Client: The target is levanase from Arthrobacter.

Target sequence: MIDPTALTRTVAYTELDVDGIRSVAGGGAVQLIEITFVPGSADEFGLVIRGNGNEGTRIGIRPGDGRLLVDRTVSGNTAFHGAFSSIDTAPLRAMDGAYRLRIFVDHCSVEIFAQDGEVTLTELIFPDPSGTGVSLYTTGGTAKVASLRLTTLA

Starting minibinder: QIYLYDKKYKSIEELLKDKKLLEEVPVKYPRKNKNTDKWEIILLFYFEKNGKIIVKRFPQAIIVDKNGKFDFDFVRKAMKQVFKYYQ

The two are predicted to dock like this:
Amino acid sequence: MIDPTALTRTVAYTELDVDGIRSVAGGGAVQLIEITFVPGSADEFGLVIRGNGNEGTRIGIRPGDGRLLVDRTVSGNTAFHGAFSSIDTAPLRAMDGAYRLRIFVDHCSVEIFAQDGEVTLTELIFPDPSGTGVSLYTTGGTAKVASLRLTTLA
Amino acid sequence: QIYLYDKKYKSIEELLKDKKLLEEVPVKYPRKNKNTDKWEIILLFYFEKNGKIIVKRFPQAIIVDKNGKFDFDFVRKAMKQVFKYYQ
Repeated sequence: MIDPTALTRTVAYTELDVDGIRSVAGGGAVQLIEITFVPGSADEFGLVIRGNGNEGTRIGIRPGDGRLLVDRTVSGNTAFHGAFSSIDTAPLRAMDGAYRLRIFVDHCSVEIFAQDGEVTLTELIFPDPSGTGVSLYTTGGTAKVASLRLTTLA
Repeated sequence: QIYLYDKKYKSIEELLKDKKLLEEVPVKYPRKNKNTDKWEIILLFYFEKNGKIIVKRFPQAIIVDKNGKFDFDFVRKAMKQVFKYYQ
């Protein structure tokens, strides 16, 4: 849900190097994240949204496997039904050497449009309200973020 | 006022008691996501608050049992969690 009358603020980055975990400014409960990754040596790279230090929803890309993943196993309240805690995946390939994601975060949902909408994933999440943080990450190496734009909508 | 598709409810408790509707939604509005090869439901809620109608869209991948039937207990419990954010 996006309220068009809400005050918005935007934070932008270019050419970030990521090796491990890197917190970024911006975020919120309702937000739009636009990010372009250029692979490096990492086995996996991506972001954690709705983070509060203990919980978050992981959105990752594994270029070697050709997969996009959403890991909600530590995304908040996951215990209300035994089938909710999951890692969901979809095929994803680089386009012109890059991965472009548009991520719409609402209070209890996330929608991911990868490669200009060629790949989509939509997930319910039930995060703690304090979870407003966004971090970038890599595993097993490095990646570059060619561009990142975070628009906080509420 | 809470709407789920074309049905109107006074409260979340009334909506959750309408088991027939909850069993019919996956059959009536099923979608297969071409990327994940999973069946999804898109739950469309309308909330009336202070004279305004606010529309919420909540897609959710459907879990089927070994017989190919939708897990209505999952859907019902997930909807209960969603409504905690909008009360």

Consultant: All structures and binding outcomes here are computed predictions, not measurements.

Client: The first variant makes three swaps in the binder's strand 4: P59→V, Q60→D and A61→P. What happens?

Consultant: The starting design has no reliable placement on the target, so the old residues have no contacts to describe. With the swaps, predicted binding is far stronger, and this becomes the reference. Binder D60 forms a salt bridge with target R72 and lies against target L124, hydrogen bonding to its backbone. V59 rests on target T122, while P61 only grazes T122 and E123. The charge pair plausibly anchors the strand, though the three swaps share the credit.

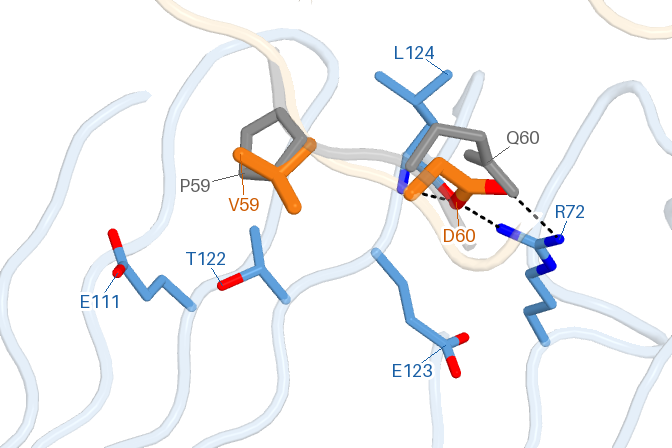
Q60→D and P59→V near target R72, T122 and L124, with old side chains gray, new ones orange and target residues blue. Only one of the repeated predictions is pictured each time, with dashes for its possible hydrogen bonds; a bond that most other predictions lack is treated as absent in the text.

Client: What about M79→I, in helix 3?

Consultant: Binder M79 has no lasting contact with the target. The swap is favored by the calculation and carried forward. I79 makes no lasting contact either, but others shift: binder F74 gains target F80, Y85 gains target P127, and Y86 hydrogen bonds to target D106, while binder K77 and V82 lose target H81 and L124, respectively. The branched side chain may reseat the helix.

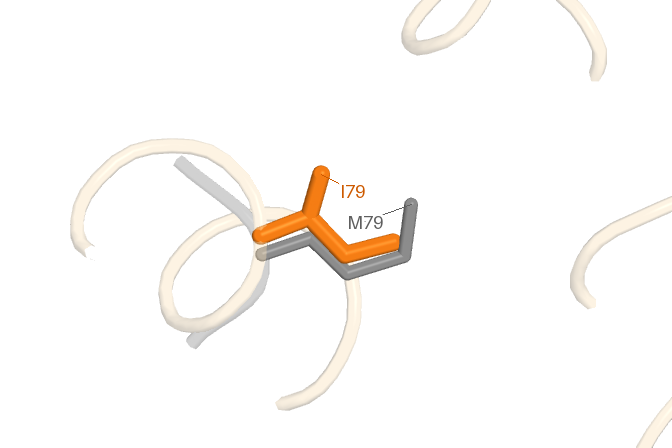
M79→I, with no target residue close enough to show.

Client: Next come N33→Q in a loop, D60→N in strand 4 and F74→L in helix 3.

Consultant: Binder N33 hydrogen bonds to the backbone of target T120, D60 pairs with target R72, and F74 nestles against target F80, H81 and F84. Predicted binding is far weaker, so the reference stays. N60 loses the salt bridge and backbone bond, L74 loses F80, and Q33 shifts to target L121 and T122. Any of these could contribute.

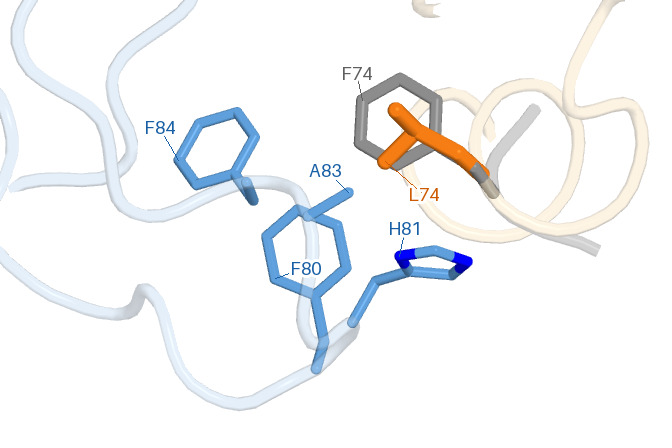
F74→L beside target F80, H81 and F84.

Client: And D60→E, together with the loop swaps N33→D and V64→K?

Consultant: Binder D60 holds target R72 and L124, N33 bonds to target T120, and V64 has no regular partner. The calculation disfavors this variant. E60 keeps the aspartate's contacts and K64 gains none, but D33 only brushes T120, and binder N35 loses its bonds to the backbone of target E118 and T120. That loosened loop is a plausible cause, although the longer glutamate could also cost something.

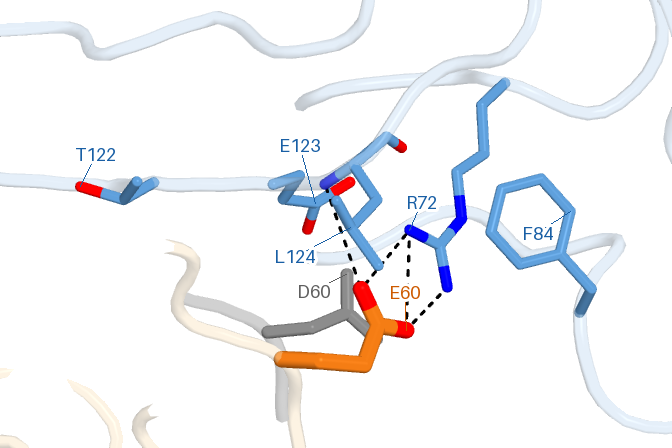
D60→E beside target R72 and L124.

Client: How does Q81→M do in helix 3?

Consultant: Binder Q81 hydrogen bonds to target N77 and leans on F80 and F126. Predicted binding is essentially unchanged, and the swap is not kept. Methionine touches all three without the hydrogen bond, suggesting that this bond is dispensable.

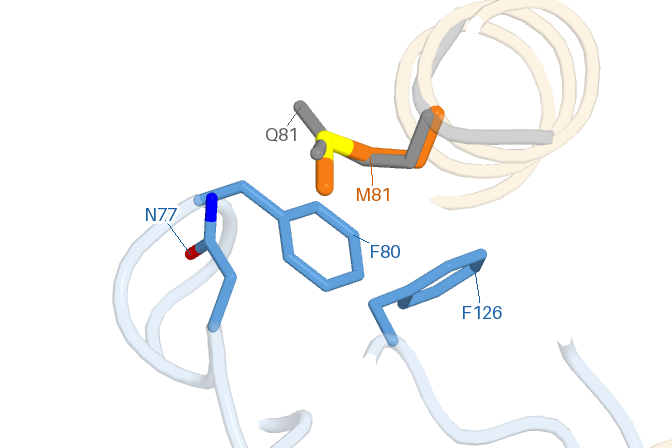
Q81→M among target N77, F80 and F126.

Client: Suppose the same helix takes Q81→N and V82→I.

Consultant: Binder Q81 has those same three partners, and V82 touches target C108 and F126. The pair is predicted to stabilize the complex and makes the new reference. N81 retains only F126, I82 adds target L124, and binder K77 gains a hydrogen bond to the backbone of target F80. Isoleucine's extra carbon may fill the hydrophobic patch better, but neither swap is tested alone.

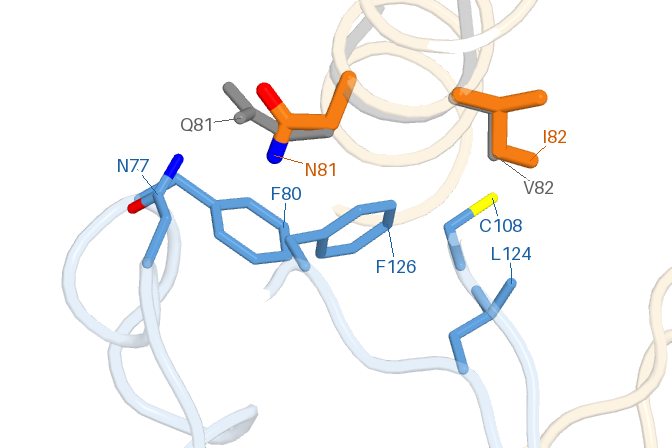
V82→I and Q81→N with target N77, F80, C108, L124 and F126.

Client: What of K34→R in the loop, R57→Q in strand 4 and I82→F in helix 3?

Consultant: Binder K34 skims target E118, R57 forms a salt bridge with target E111, and I82 contacts target C108, L124 and F126. Predicted binding is weaker. R34 and Q57 find no consistent partners, F82 loses F126, and binder F58 loses target C108. The missing charge pair or a poorly fitting ring could be responsible.

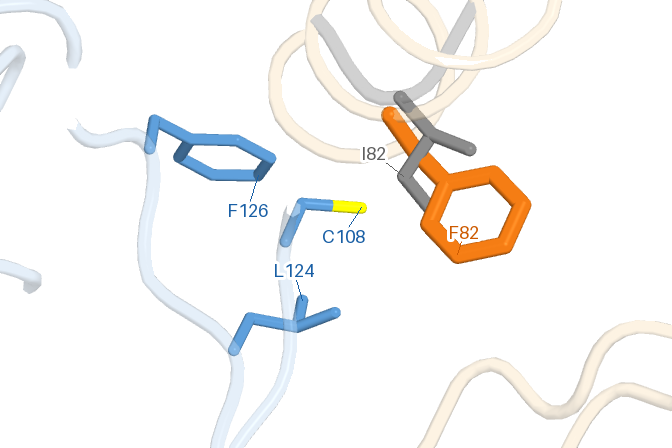
I82→F against target C108, L124 and F126.

Client: Back at position 81, what does N81→E do?

Consultant: Binder N81 touches only target F126. The calculation shows no real preference, so asparagine stays. E81 adds a hydrogen bond to target N77 and contact with F80, while binder K77 loses its bond to the F80 backbone. These may offset each other, and the position seems tolerant of varied chemistry.

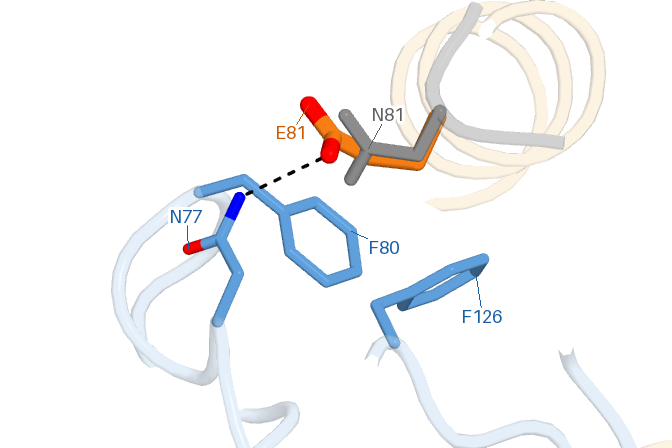
N81→E near target N77, F80 and F126.

Client: And D60→N by itself?

Consultant: In strand 4, binder D60 makes the salt bridge to target R72 and the hydrogen bond to the L124 backbone. The swap is predicted to destabilize the complex greatly. N60 still lies against L124, but both polar links disappear. Since asparagine is nearly the same size, the negative charge facing the arginine is probably what matters. This swap could alone account for the large drop in the earlier variant containing it.

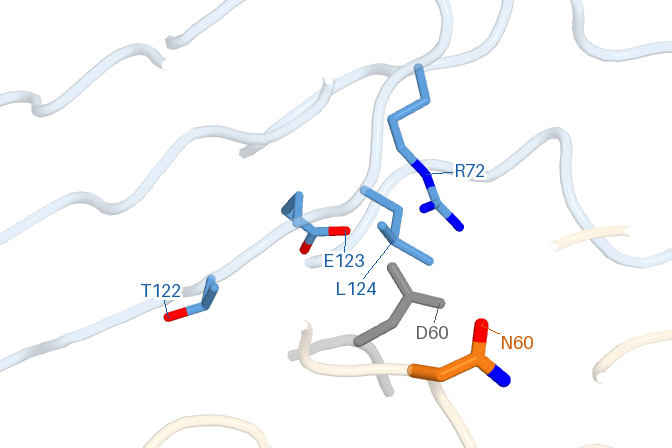
D60→N facing target R72 and L124.

Client: The next variant has K38→I in strand 3, K56→E in strand 4 and Y85→I in helix 3.

Consultant: Binder K38 and K56 form salt bridges with target D88 and D106, respectively. Y85 spreads across target H107, C108, F126 and P127, hydrogen bonding to the backbone of the last two. The calculation strongly disfavors the combination. Both bridges vanish, I85 touches only H107 and F126, and binder Y86 loses its bond to D106. Isoleucine lacks tyrosine's hydroxyl, and E56 may be repelled by D106, but the costs cannot be separated.

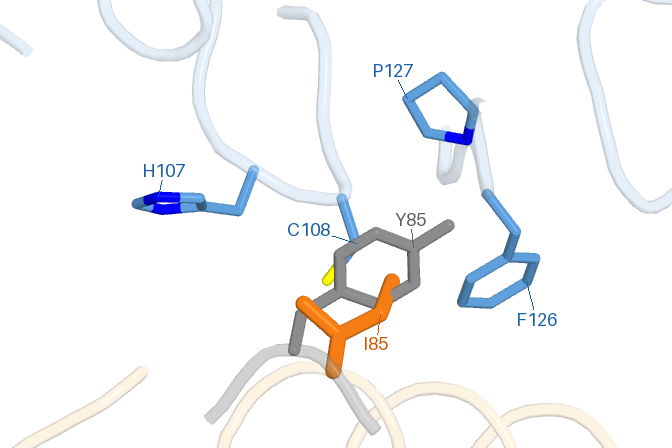
Y85→I with target H107, C108, F126 and P127.

Client: How about D60→F in strand 4, I63→F in the following loop and A78→E in helix 3?

Consultant: Binder D60 pairs with target R72, I63 rests on target A83, and A78 just reaches target F80, L124 and F126. Predicted binding is much weaker, with no placement reliable enough to read contacts from. Losing the aspartate is a likely cause, and putting a charge beside hydrophobic residues may add to it.

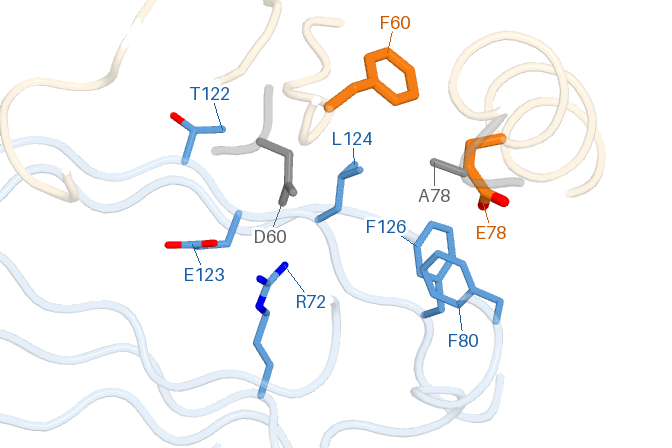
A78→E and D60→F with target R72, F80, L124 and F126.

Client: What follows from Y86→K, near the end of helix 3?

Consultant: Binder Y86 hydrogen bonds to target D106 and sits against H107 and C108. The swap is heavily disfavored by the calculation, and the binder's position becomes uncertain. Lysine might seem a natural partner for D106, but it apparently cannot replace the ring and hydroxyl together.

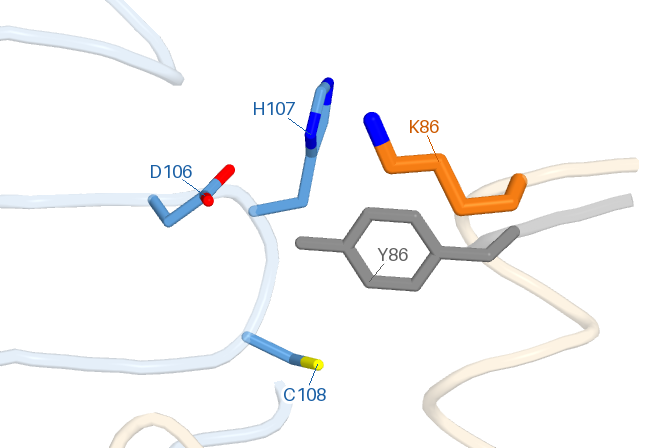
Y86→K laid onto the earlier design's pose, beside target D106, H107 and C108.

Client: And the loop swap T36→V?

Consultant: Binder T36 lies against target L121. Predicted binding is weaker with valine. V36 keeps that contact and binder P61 gains target E123, but binder N35 loses its hydrogen bond to the backbone of target E118. Valine has nearly threonine's shape, so the hydroxyl may help organize this loop.

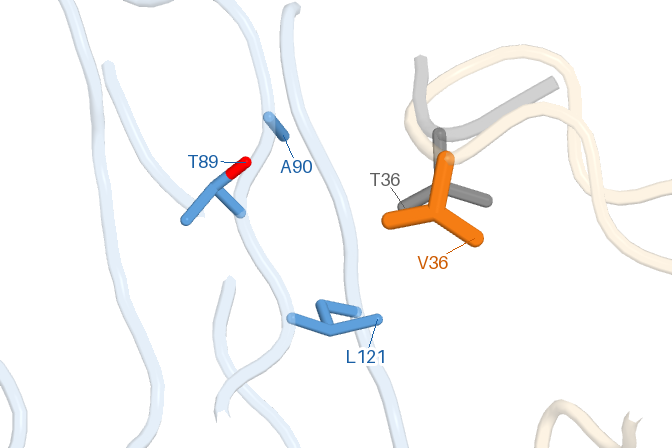
T36→V near target T89, A90 and L121.

Client: What does V27→K do in helix 2?

Consultant: Binder V27 has no persistent target contact. Predicted binding is stronger, and the swap joins the reference. K27 has no such contact either, so the interface contacts do not explain the gain.

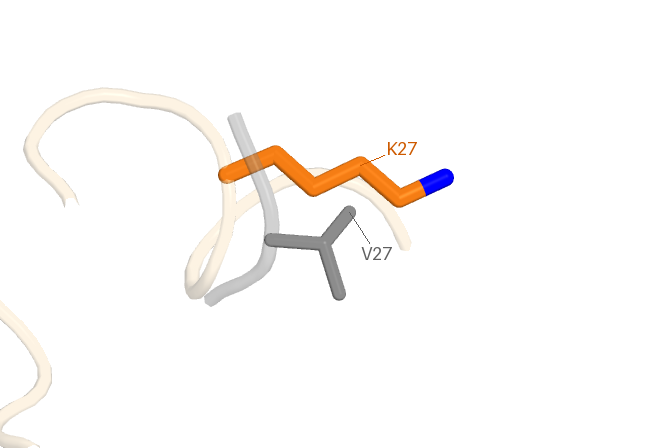
V27→K, with no target residue within drawing range.

Client: Now take V59→M in strand 4 with K77→F in helix 3.

Consultant: Binder V59 rests on target T122, while K77 touches target F80 and hydrogen bonds to its backbone. The pair is predicted to destabilize the complex severely, leaving no dependable binding geometry. Methionine may fit poorly where compact valine sits, and a phenylalanine side chain cannot supply lysine's hydrogen bond. Either could be responsible.

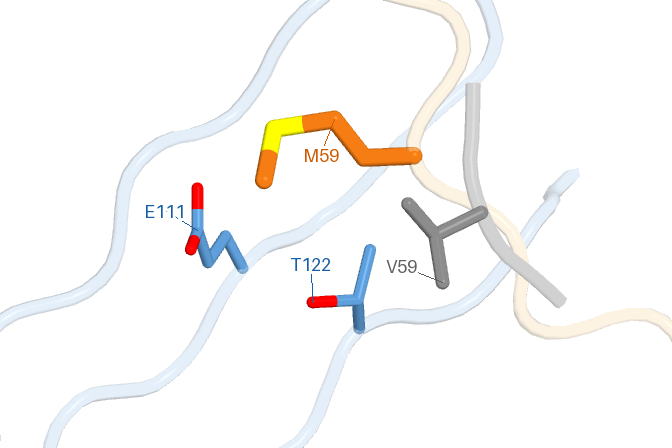
V59→M beside target E111 and T122.

Client: What about I12→V in helix 1 and K69→N in a loop?

Consultant: Neither binder residue regularly touches the target. The variant is disfavored by the calculation. The replacements make no regular contacts either, so the interface offers no explanation.

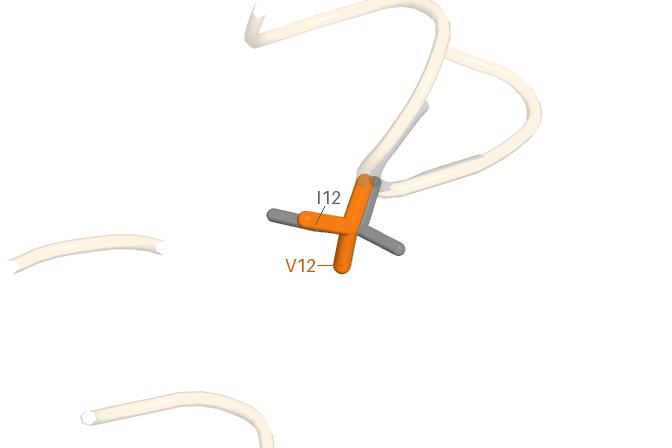
I12→V, with no target residue near enough to draw.

Client: And K69→N paired instead with D37→G, in strand 3?

Consultant: Binder D37, like K69, lacks a stable target partner. Predicted binding is about the same, and the reference stands. Neither new residue engages the target. This hints that I12→V causes the previous loss, unless G37 compensates for N69 here.

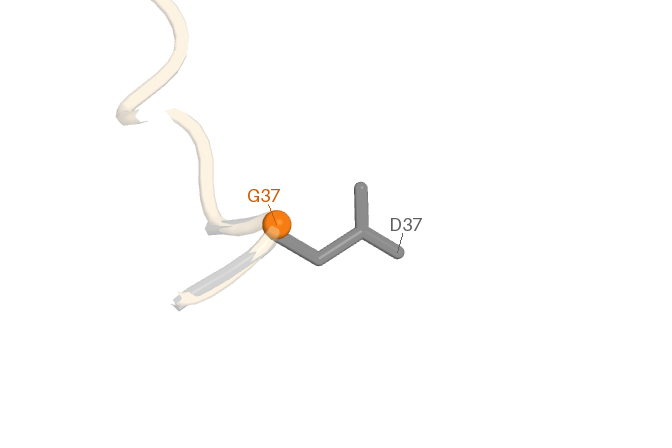
D37→G, with no target residue close enough to appear.

Client: How does A78→L fare in helix 3?

Consultant: Binder A78 makes only glancing contact with target F80, L124 and F126. Predicted binding is weaker with leucine. L78 presses against all three plus target F84, and binder N81 gains a bond to target N77. However, binder D71 loses its packing against target H81, and F74 loses target F80. The larger side chain probably gains its contacts by displacing its neighbors.

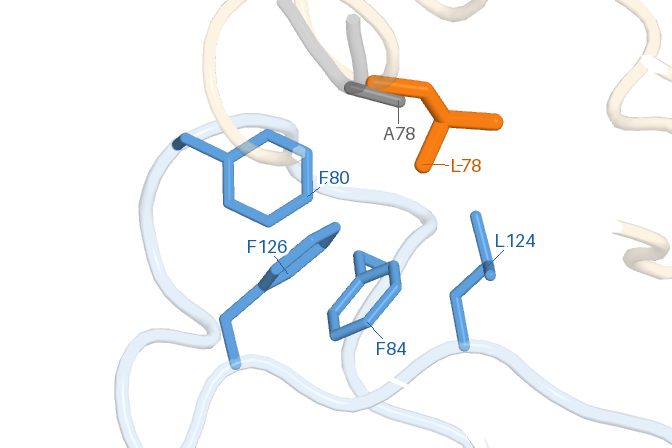
A78→L among target F80, F84, L124 and F126.

Client: Which design comes out best overall?

Consultant: It carries V27→K, P59→V, Q60→D, A61→P, M79→I, Q81→N and V82→I. Its predicted binding is far stronger than the starting design's, and its interface is modelled with confidence.

Final sequence: QIYLYDKKYKSIEELLKDKKLLEEVPKKYPRKNKNTDKWEIILLFYFEKNGKIIVKRFVDPIIVDKNGKFDFDFVRKAIKNIFKYYQ

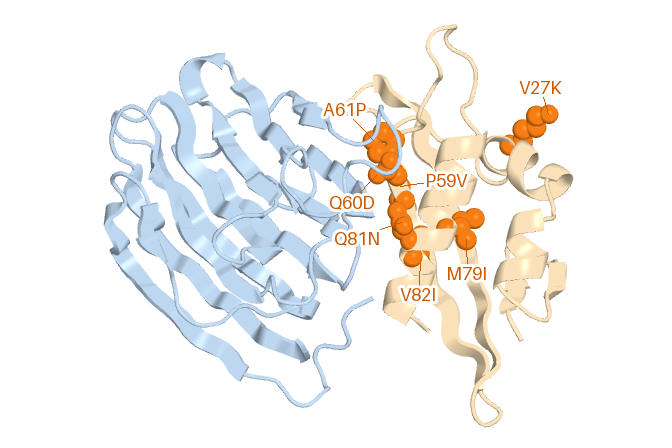
The final complex, with the target pale blue, the binder pale orange and side chains that differ from the start as orange spheres.

Client: So what does this target want from a binder?

Consultant: The predictions favor an acidic residue at binder position 60, with aspartate best supported, to meet target R72 and the L124 backbone. Beside it, hydrophobic F58 and V59 cover target C108, L124 and T122.

In helix 3, they favor F74 against target F80, H81 and F84, K77 bonding to the F80 backbone, and aliphatic I82 on target C108, L124 and F126. Binder Y85 and Y86 add rings against target H107 and C108, plus hydrogen bonds. Position 78 does better small, while 81 is permissive. The binder's polar N33, N35 and T36 follow target E118 to L121, and K38 pairs with target D88. Binder I79 and K27 are favored without steady target contact.

The single swaps to avoid are those that neutralize D60, put lysine at 86, remove the T36 hydroxyl or enlarge A78 to leucine. Replacing binder N33, K38, K56, R57, V59, F74, K77, I82 or Y85 also looks risky in the predictions, though that evidence comes only from combined swaps.